Single-residue changes in a minibinder against a Fido domain-containing protein

The starting design was a 94-residue minibinder that laid its third and fourth helices against a mostly helical face of the target, a Fido domain-containing protein from the Microgenomates group. All structures and outcomes described here were computed, and none was verified by measurement.

Target sequence: MNDIQFLSIEEVVIIHEKMIAIGGGASDILNIDLLHASVERPRAMFGGTYVYISIFDMAAALIQSLVKNHPFLDGNKRTAFFSGMRFLEINGHQLSANREEIVTFIVSIDQDNLSIEKISQWLSQRAHKQA

Starting design: MSMREKIIEFKKEFKKALLGMFSGEDSSEEEVQWAKDAFEAFEESLAEFLEEAEEEGLDDEELLEAFRDFLMDFAGQYGTAVLDAVADAAPILQ

Predicted structure:
Amino acid sequence: MNDIQFLSIEEVVIIHEKMIAIGGGASDILNIDLLHASVERPRAMFGGTYVYISIFDMAAALIQSLVKNHPFLDGNKRTAFFSGMRFLEINGHQLSANREEIVTFIVSIDQDNLSIEKISQWLSQRAHKQA
Amino acid sequence: MSMREKIIEFKKEFKKALLGMFSGEDSSEEEVQWAKDAFEAFEESLAEFLEEAEEEGLDDEELLEAFRDFLMDFAGQYGTAVLDAVADAAPILQ
Repeated sequence: MNDIQFLSIEEVVIIHEKMIAIGGGASDILNIDLLHASVERPRAMFGGTYVYISIFDMAAALIQSLVKNHPFLDGNKRTAFFSGMRFLEINGHQLSANREEIVTFIVSIDQDNLSIEKISQWLSQRAHKQA
Repeated sequence: MSMREKIIEFKKEFKKALLGMFSGEDSSEEEVQWAKDAFEAFEESLAEFLEEAEEEGLDDEELLEAFRDFLMDFAGQYGTAVLDAVADAAPILQ
């Protein structure tokens, strides 16, 4: 098993606070249990093996959960994206996308129920290993 | 203070925050150079943004909204260290 770095709930809350500081809106947490579940999803195991087998699958699970579970009052989509970005960064991959790509992607997760596989593919196509 | 003046002040605070993250003895030469390069890219992108905003005749509210979008786009291209520096400077825009 690889030594995978995971985000804490505290780290995700800090990212959310930054989204609100930049873009405005309310900082309220609507559901702390759903937030915890969303942040922990990438670590899910079955039979001693990770359910999400690549770091891109894990990032996808994190992003999808934050978008779908809506644990914050505002900024869930932006928090989801930058949390996924941070997760990839601490695991050695830099994500890069422009605003229109990000908006289209995140909206699709919510409205079109994008699968983990499609989310993971979108991420892997835009990620590169850090130097 | 006009929004354009706030954006110029934001740039000063953003530079301070970004370069400050990598000014300690813990930072490698590569990290310091990366931060300098990221700030140069920010300056170039900002100059283009401000020229376009002036050509479009944006008022202060329109300029603020466009600048927030610009900041999120830039952070999405450059990573969470840039996001952190943007957030540190964001109070200037209030």

Binder helix 3 ran past target Ile22, Arg78, Phe82 and Arg99. Helix 4 reached from target Met85, Arg86 and Glu89 to Lys18 and Ile22.

1. Binder Thr80 was changed to Val. The threonine, in helix 4, lay against target Met85, Arg86 and Glu89, and hydrogen-bonded to Glu89 through both backbone and side chain. This mutant was predicted to bind far more weakly than the starting design. It could not be placed reliably on the target. Valine has a methyl in place of threonine's hydroxyl, suggesting that the side-chain hydrogen bond mattered.

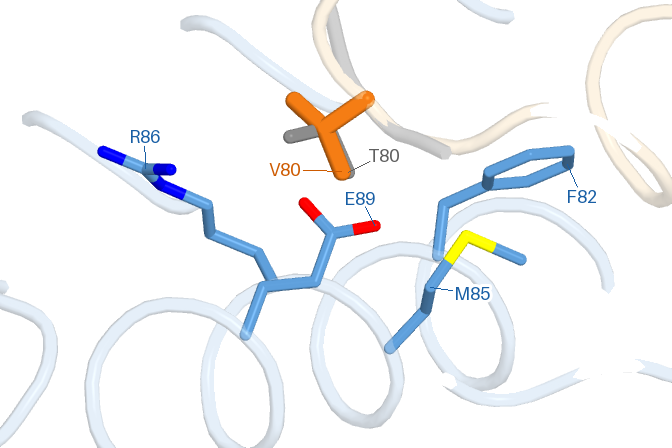
Thr80 to Val, with the old side chain in gray, the new one in orange, and target Phe82, Met85, Arg86 and Glu89 in blue. Dashes in these pictures mark polar contacts in a single prediction; the discussion ignores those that don't recur across predictions.

2. Binder Gly79, a loop residue that grazed target Met85, Glu89 and Gln94, was changed to Met. The modelled grip on the target loosened. Methionine made only the same marginal contacts, and the turn into helix 4 may have depended on glycine's backbone freedom.

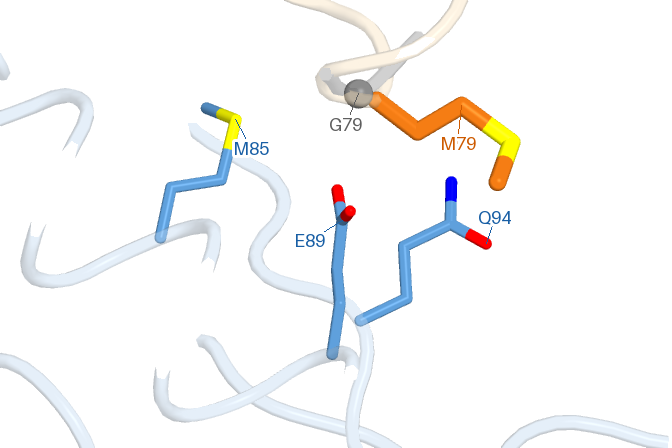
Gly79 to Met, with target Met85, Glu89 and Gln94.

3. Binder Asp84, which formed a salt bridge from helix 4 to target Lys18, was changed to Gly. The change lowered the predicted affinity. Glycine hardly reached Lys18, so the lost charge pair was a likely cause, perhaps along with a less stable helix.

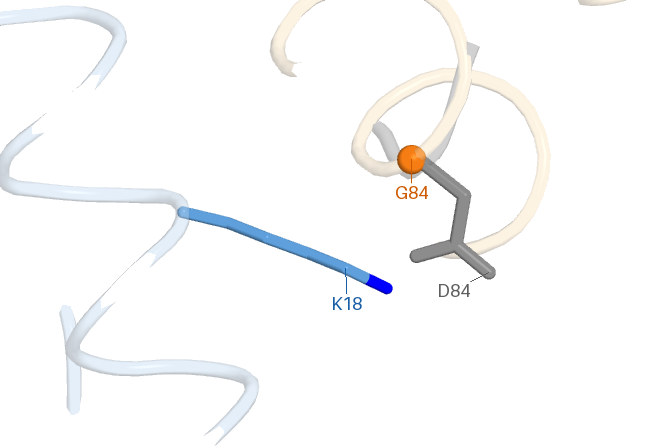
Asp84 to Gly, with target Lys18.

4. Binder Thr80, the hydrogen-bonding partner of target Glu89, was changed to Arg. Computed binding was far weaker than for the starting design. No dependable binding arrangement emerged. Although arginine can pair with glutamate, it was probably too long to reproduce threonine's close fit.

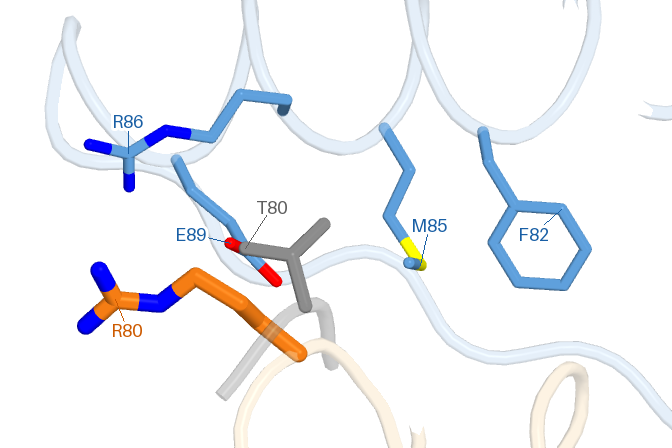
Thr80 to Arg, with target Phe82, Met85, Arg86 and Glu89.

5. Binder Asp69, in helix 3 and without a lasting target contact, was changed to Asn. The predicted grip neither tightened nor loosened, and the starting design was retained. Asparagine found no partner either, so the charge appeared to matter little.

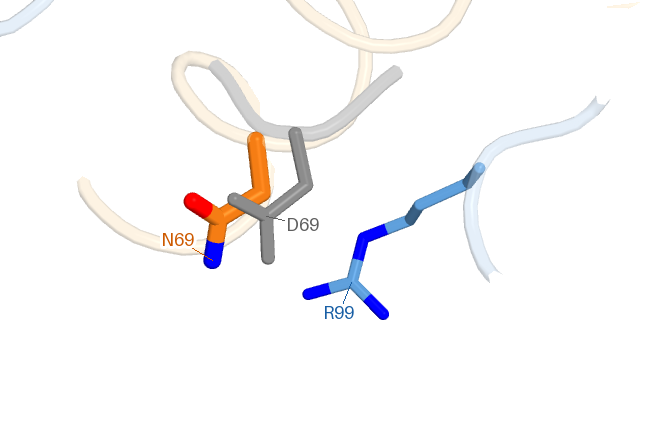
Asp69 to Asn, with target Arg99.

6. Binder Arg68 was changed to Leu. From helix 3, the arginine had hydrogen-bonded to the backbone of target Ile22 and rested on Gly23. The change rendered the binder less potent in predicted binding. Leucine only brushed Ile22, and binder Met72 lost contact with target Arg78. A long hydrogen-bond donor probably suited the exposed backbone at the end of this target helix.

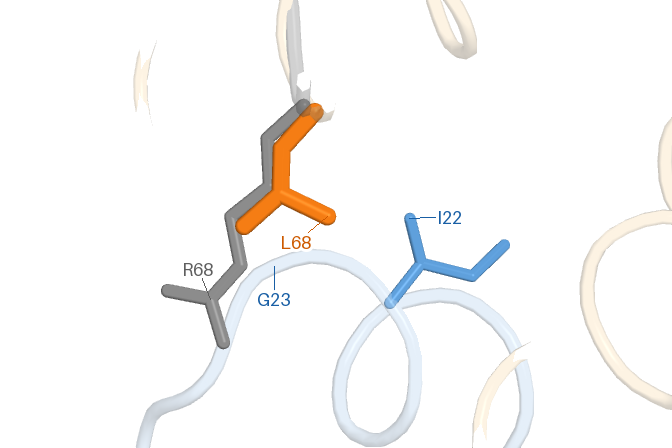
Arg68 to Leu, with target Ile22 and Gly23.

7. Binder Gly79, on the fringe of target Met85, Glu89 and Gln94, was changed to Tyr. This mutant was expected to bind far more weakly than the starting design. Its position on the target was uncertain. Together with the methionine result, this suggested that the loop tolerated large side chains poorly.

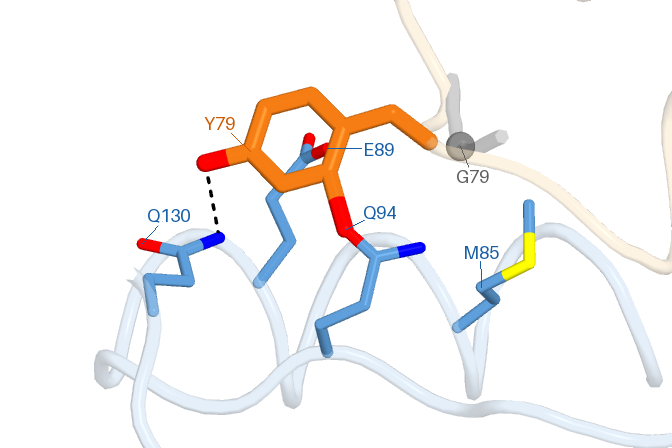
Gly79 to Tyr, with target Met85, Glu89, Gln94 and Gln130.

8. Binder Gly76, in helix 3, was changed to Ala. The glycine had made only glancing contact with target Phe82, Met85, Ala97 and Ile102. The modelled grip tightened, and this mutant became the best design so far. Alanine nestled against target Phe81, Phe82 and Ile102. Its methyl probably filled a small hydrophobic hollow and may also have steadied the helix.

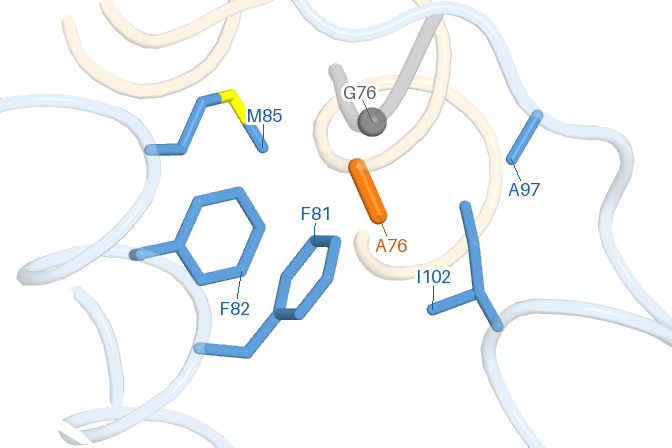
Gly76 to Ala, with target Phe81, Phe82, Met85, Ala97 and Ile102.

9. In the design carrying Ala76, binder Asp84, the salt-bridge partner of target Lys18, was changed to Glu. The change reduced the computed affinity. Glutamate kept the bridge, and both it and binder Leu83 now leaned on Lys18, while binder Gln77 lost contact with target Asn98. The local contacts did not explain the decline, although the distant loss hinted at a shift in the binder's seating.

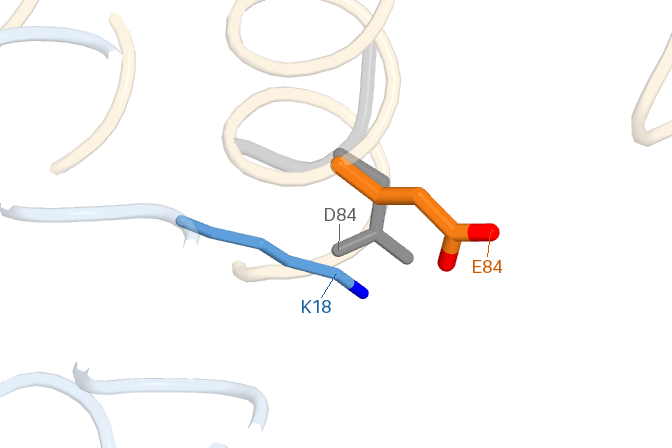
Asp84 to Glu, with target Lys18.

10. Binder Ala76, seated against target Phe81, Phe82 and Ile102, was changed to Val. This mutant was predicted to bind far more weakly than the best design so far. Valine met the same residues, and binder Met72 and Ala90 gained contacts with target Phe82 and Ala21, respectively, but binder Gln77 parted from target Asn98 and Arg99. The branched side chain probably overfilled the hollow and displaced this end of helix 3.

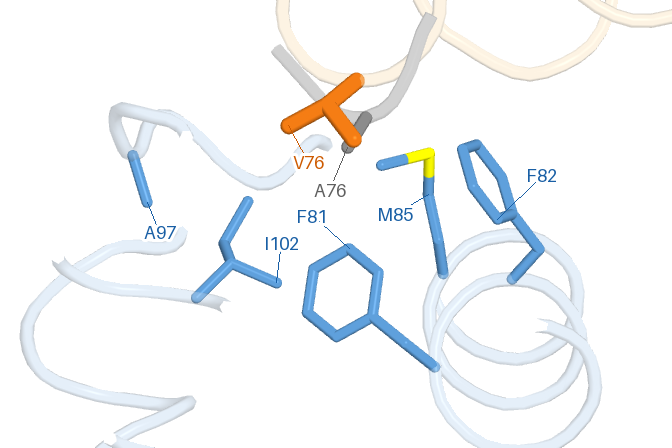
Ala76 to Val, with target Phe81, Phe82, Met85, Ala97 and Ile102.

11. Binder Met72, which lay in helix 3 against target Met19, Ile22 and Arg78, was changed to Leu. The predicted grip tightened, and the change was carried forward with Ala76. Leucine kept those contacts and added target Gly23. Binder Arg68 gained a hydrogen bond to the backbone of target Ala21, and binder Asp69 a salt bridge with target Arg78. The shorter, less flexible side chain may have let the helix settle closer.

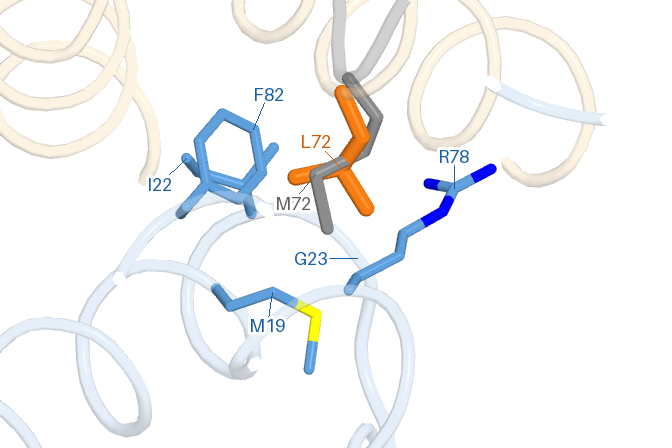
Met72 to Leu, with target Met19, Ile22, Gly23, Arg78 and Phe82.

12. Binder Val86, which touched target Ile22 from helix 4, was changed to Phe. The change rendered the binder more potent in modelled binding, and it joined Leu72 and Ala76 in the best design so far. Phenylalanine still lay on Ile22, while binder Leu72 gained contact with target Phe82 and binder Leu83 with target Lys18. The ring probably covered Ile22 more fully and consolidated the neighboring packing.

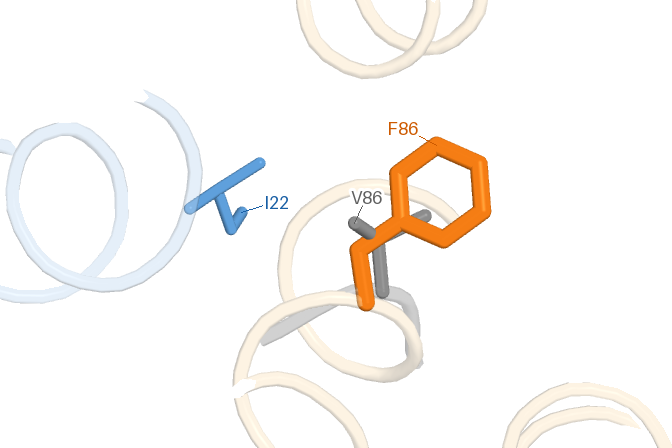
Val86 to Phe, with target Ile22.

13. Binder Leu83, in helix 4 amid target Lys18, Ile22 and Phe82, was changed to Gln. Computed binding was far weaker than for the best design so far. Glutamine touched target Met19 and Phe82 but not Lys18 or Ile22. Binder Leu72 withdrew from Met19 and Phe82, and binder Asp73 lost its salt bridge with target Arg78. Burying a polar amide in this hydrophobic center was probably costly.

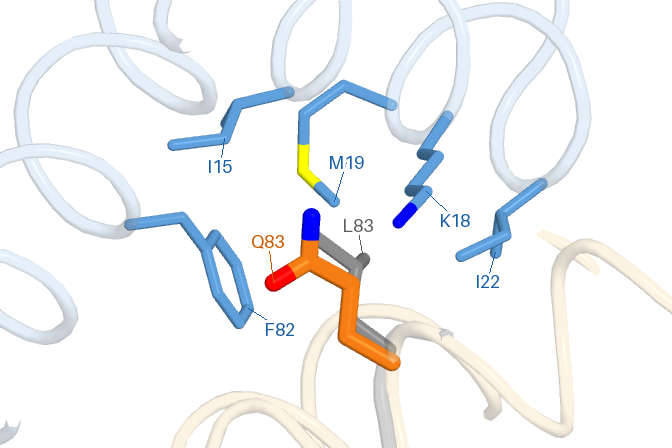
Leu83 to Gln, with target Ile15, Lys18, Met19, Ile22 and Phe82.

14. Binder Thr80 was again changed to Arg, now alongside Leu72, Ala76 and Phe86. The threonine had still contacted target Met85 and Arg86 and hydrogen-bonded to Glu89. The modelled grip loosened greatly. Arginine gave up those contacts and brought its positive charge near target Lys18 and Arg86, while binder Leu72, Leu83 and Ala90 each lost some packing. Repulsion likely compounded the loss of the hydrogen bonds.

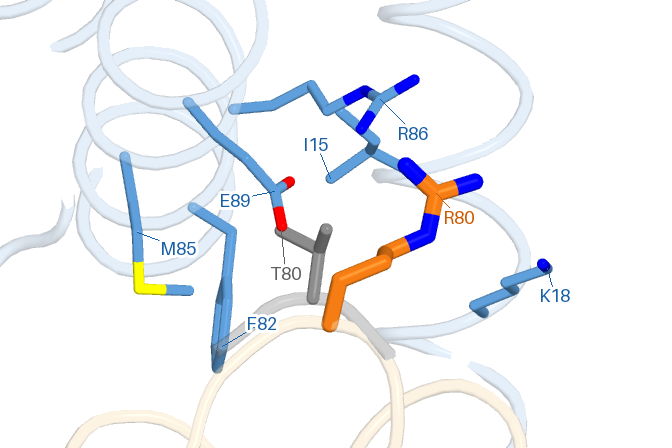
Thr80 to Arg, with target Ile15, Lys18, Phe82, Met85, Arg86 and Glu89.

15. Binder Ala90, which rested on target Ala21 and Ile22 from helix 4, was changed to Gly. The change lowered the expected affinity. Glycine held no persistent contact, suggesting that the methyl had supplied useful packing and perhaps helix stability.

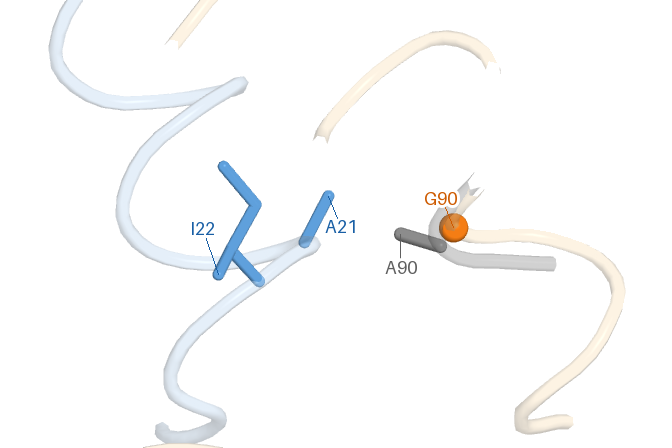
Ala90 to Gly, with target Ala21 and Ile22.

16. Binder Asp69, by now in a salt bridge with target Arg78, was again changed to Asn. The computed grip stayed about the same, and aspartate was retained. Asparagine only skimmed Arg78, and binder Leu72 lost contact with target Phe82. The bridge apparently contributed little, perhaps because water competed for both charges.

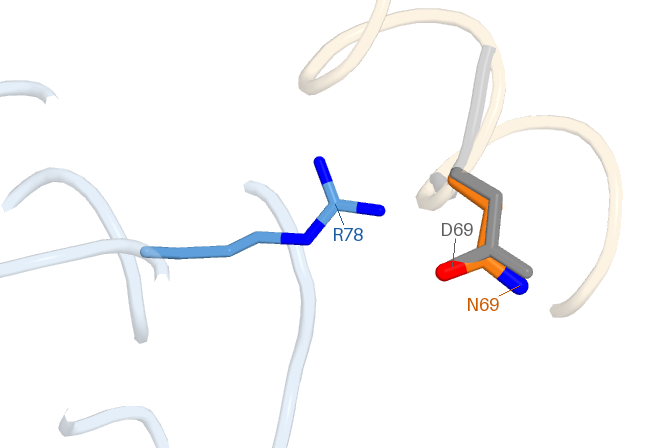
Asp69 to Asn, with target Arg78.

17. Binder Ala90, in contact with target Ala21 and Ile22, was changed to Tyr. The predicted grip loosened. Tyrosine touched both residues, but binder Arg68 lost its hydrogen bonds to their backbone, and binder Leu72 left target Phe82. The large ring may have crowded the end of the target helix.

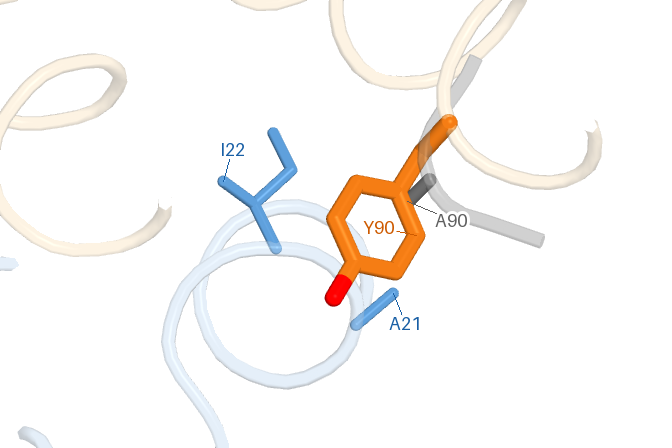
Ala90 to Tyr, with target Ala21 and Ile22.

18. Binder Ala75, which sat in helix 3 against target Phe82, was changed to Ser. The change rendered the binder less potent in predicted binding. Serine still touched Phe82, so the contacts alone gave no explanation. Its hydroxyl may have been poorly accommodated beside the nonpolar ring.

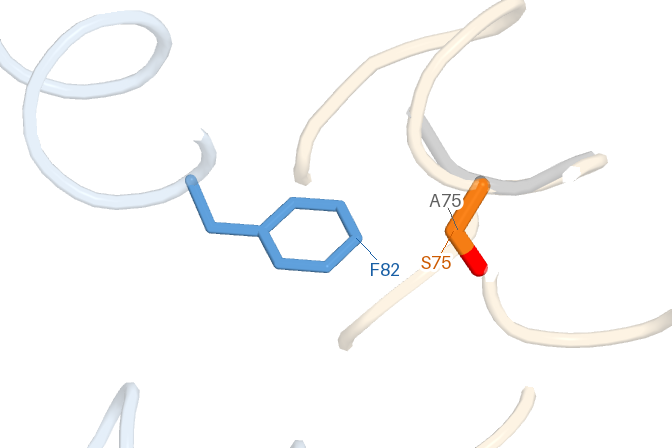
Ala75 to Ser, with target Phe82.

The best design overall combined Met72 to Leu, Gly76 to Ala and Val86 to Phe. Its interface was modelled with confidence, and it was predicted to bind far more strongly than the starting design.

Final design: MSMREKIIEFKKEFKKALLGMFSGEDSSEEEVQWAKDAFEAFEESLAEFLEEAEEEGLDDEELLEAFRDFLLDFAAQYGTAVLDAFADAAPILQ

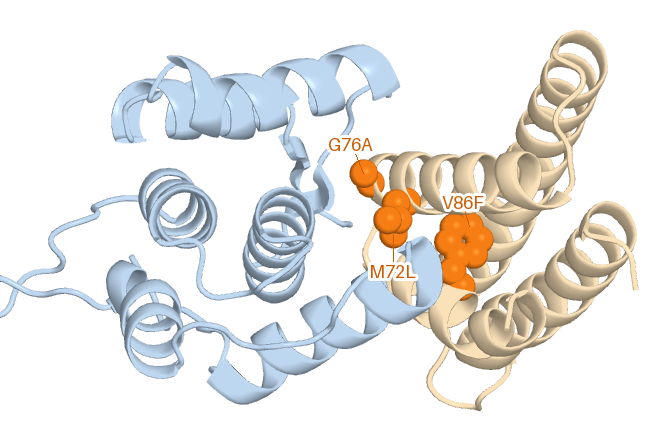
The final complex, with the target in pale blue, the binder in pale orange, and the changed binder side chains Leu72, Ala76 and Phe86 as orange spheres.

The predictions favored a closely fitted hydrophobic center over target Met19, Ile22, Phe81, Phe82 and Ile102. On the binder, this meant leucine at positions 72 and 83, phenylalanine at 86, and alanine at 75, 76 and 90. Polar replacements at 75 and 83 were disfavored. At 76 and 90, alanine did better than both glycine and the larger residue tried.

Around that center, the predictions favored specific polar contacts: binder Thr80 with target Glu89, binder Asp84 with target Lys18, and binder Arg68 with the backbone of target Ala21 and Ile22. The charge at binder position 69 made little difference. Predicted binding was best preserved by avoiding bulk at binder Gly79, loss of the hydroxyl or addition of positive charge at 80, loss of the hydrogen-bond donor at 68, and removal or lengthening of the acidic side chain at 84.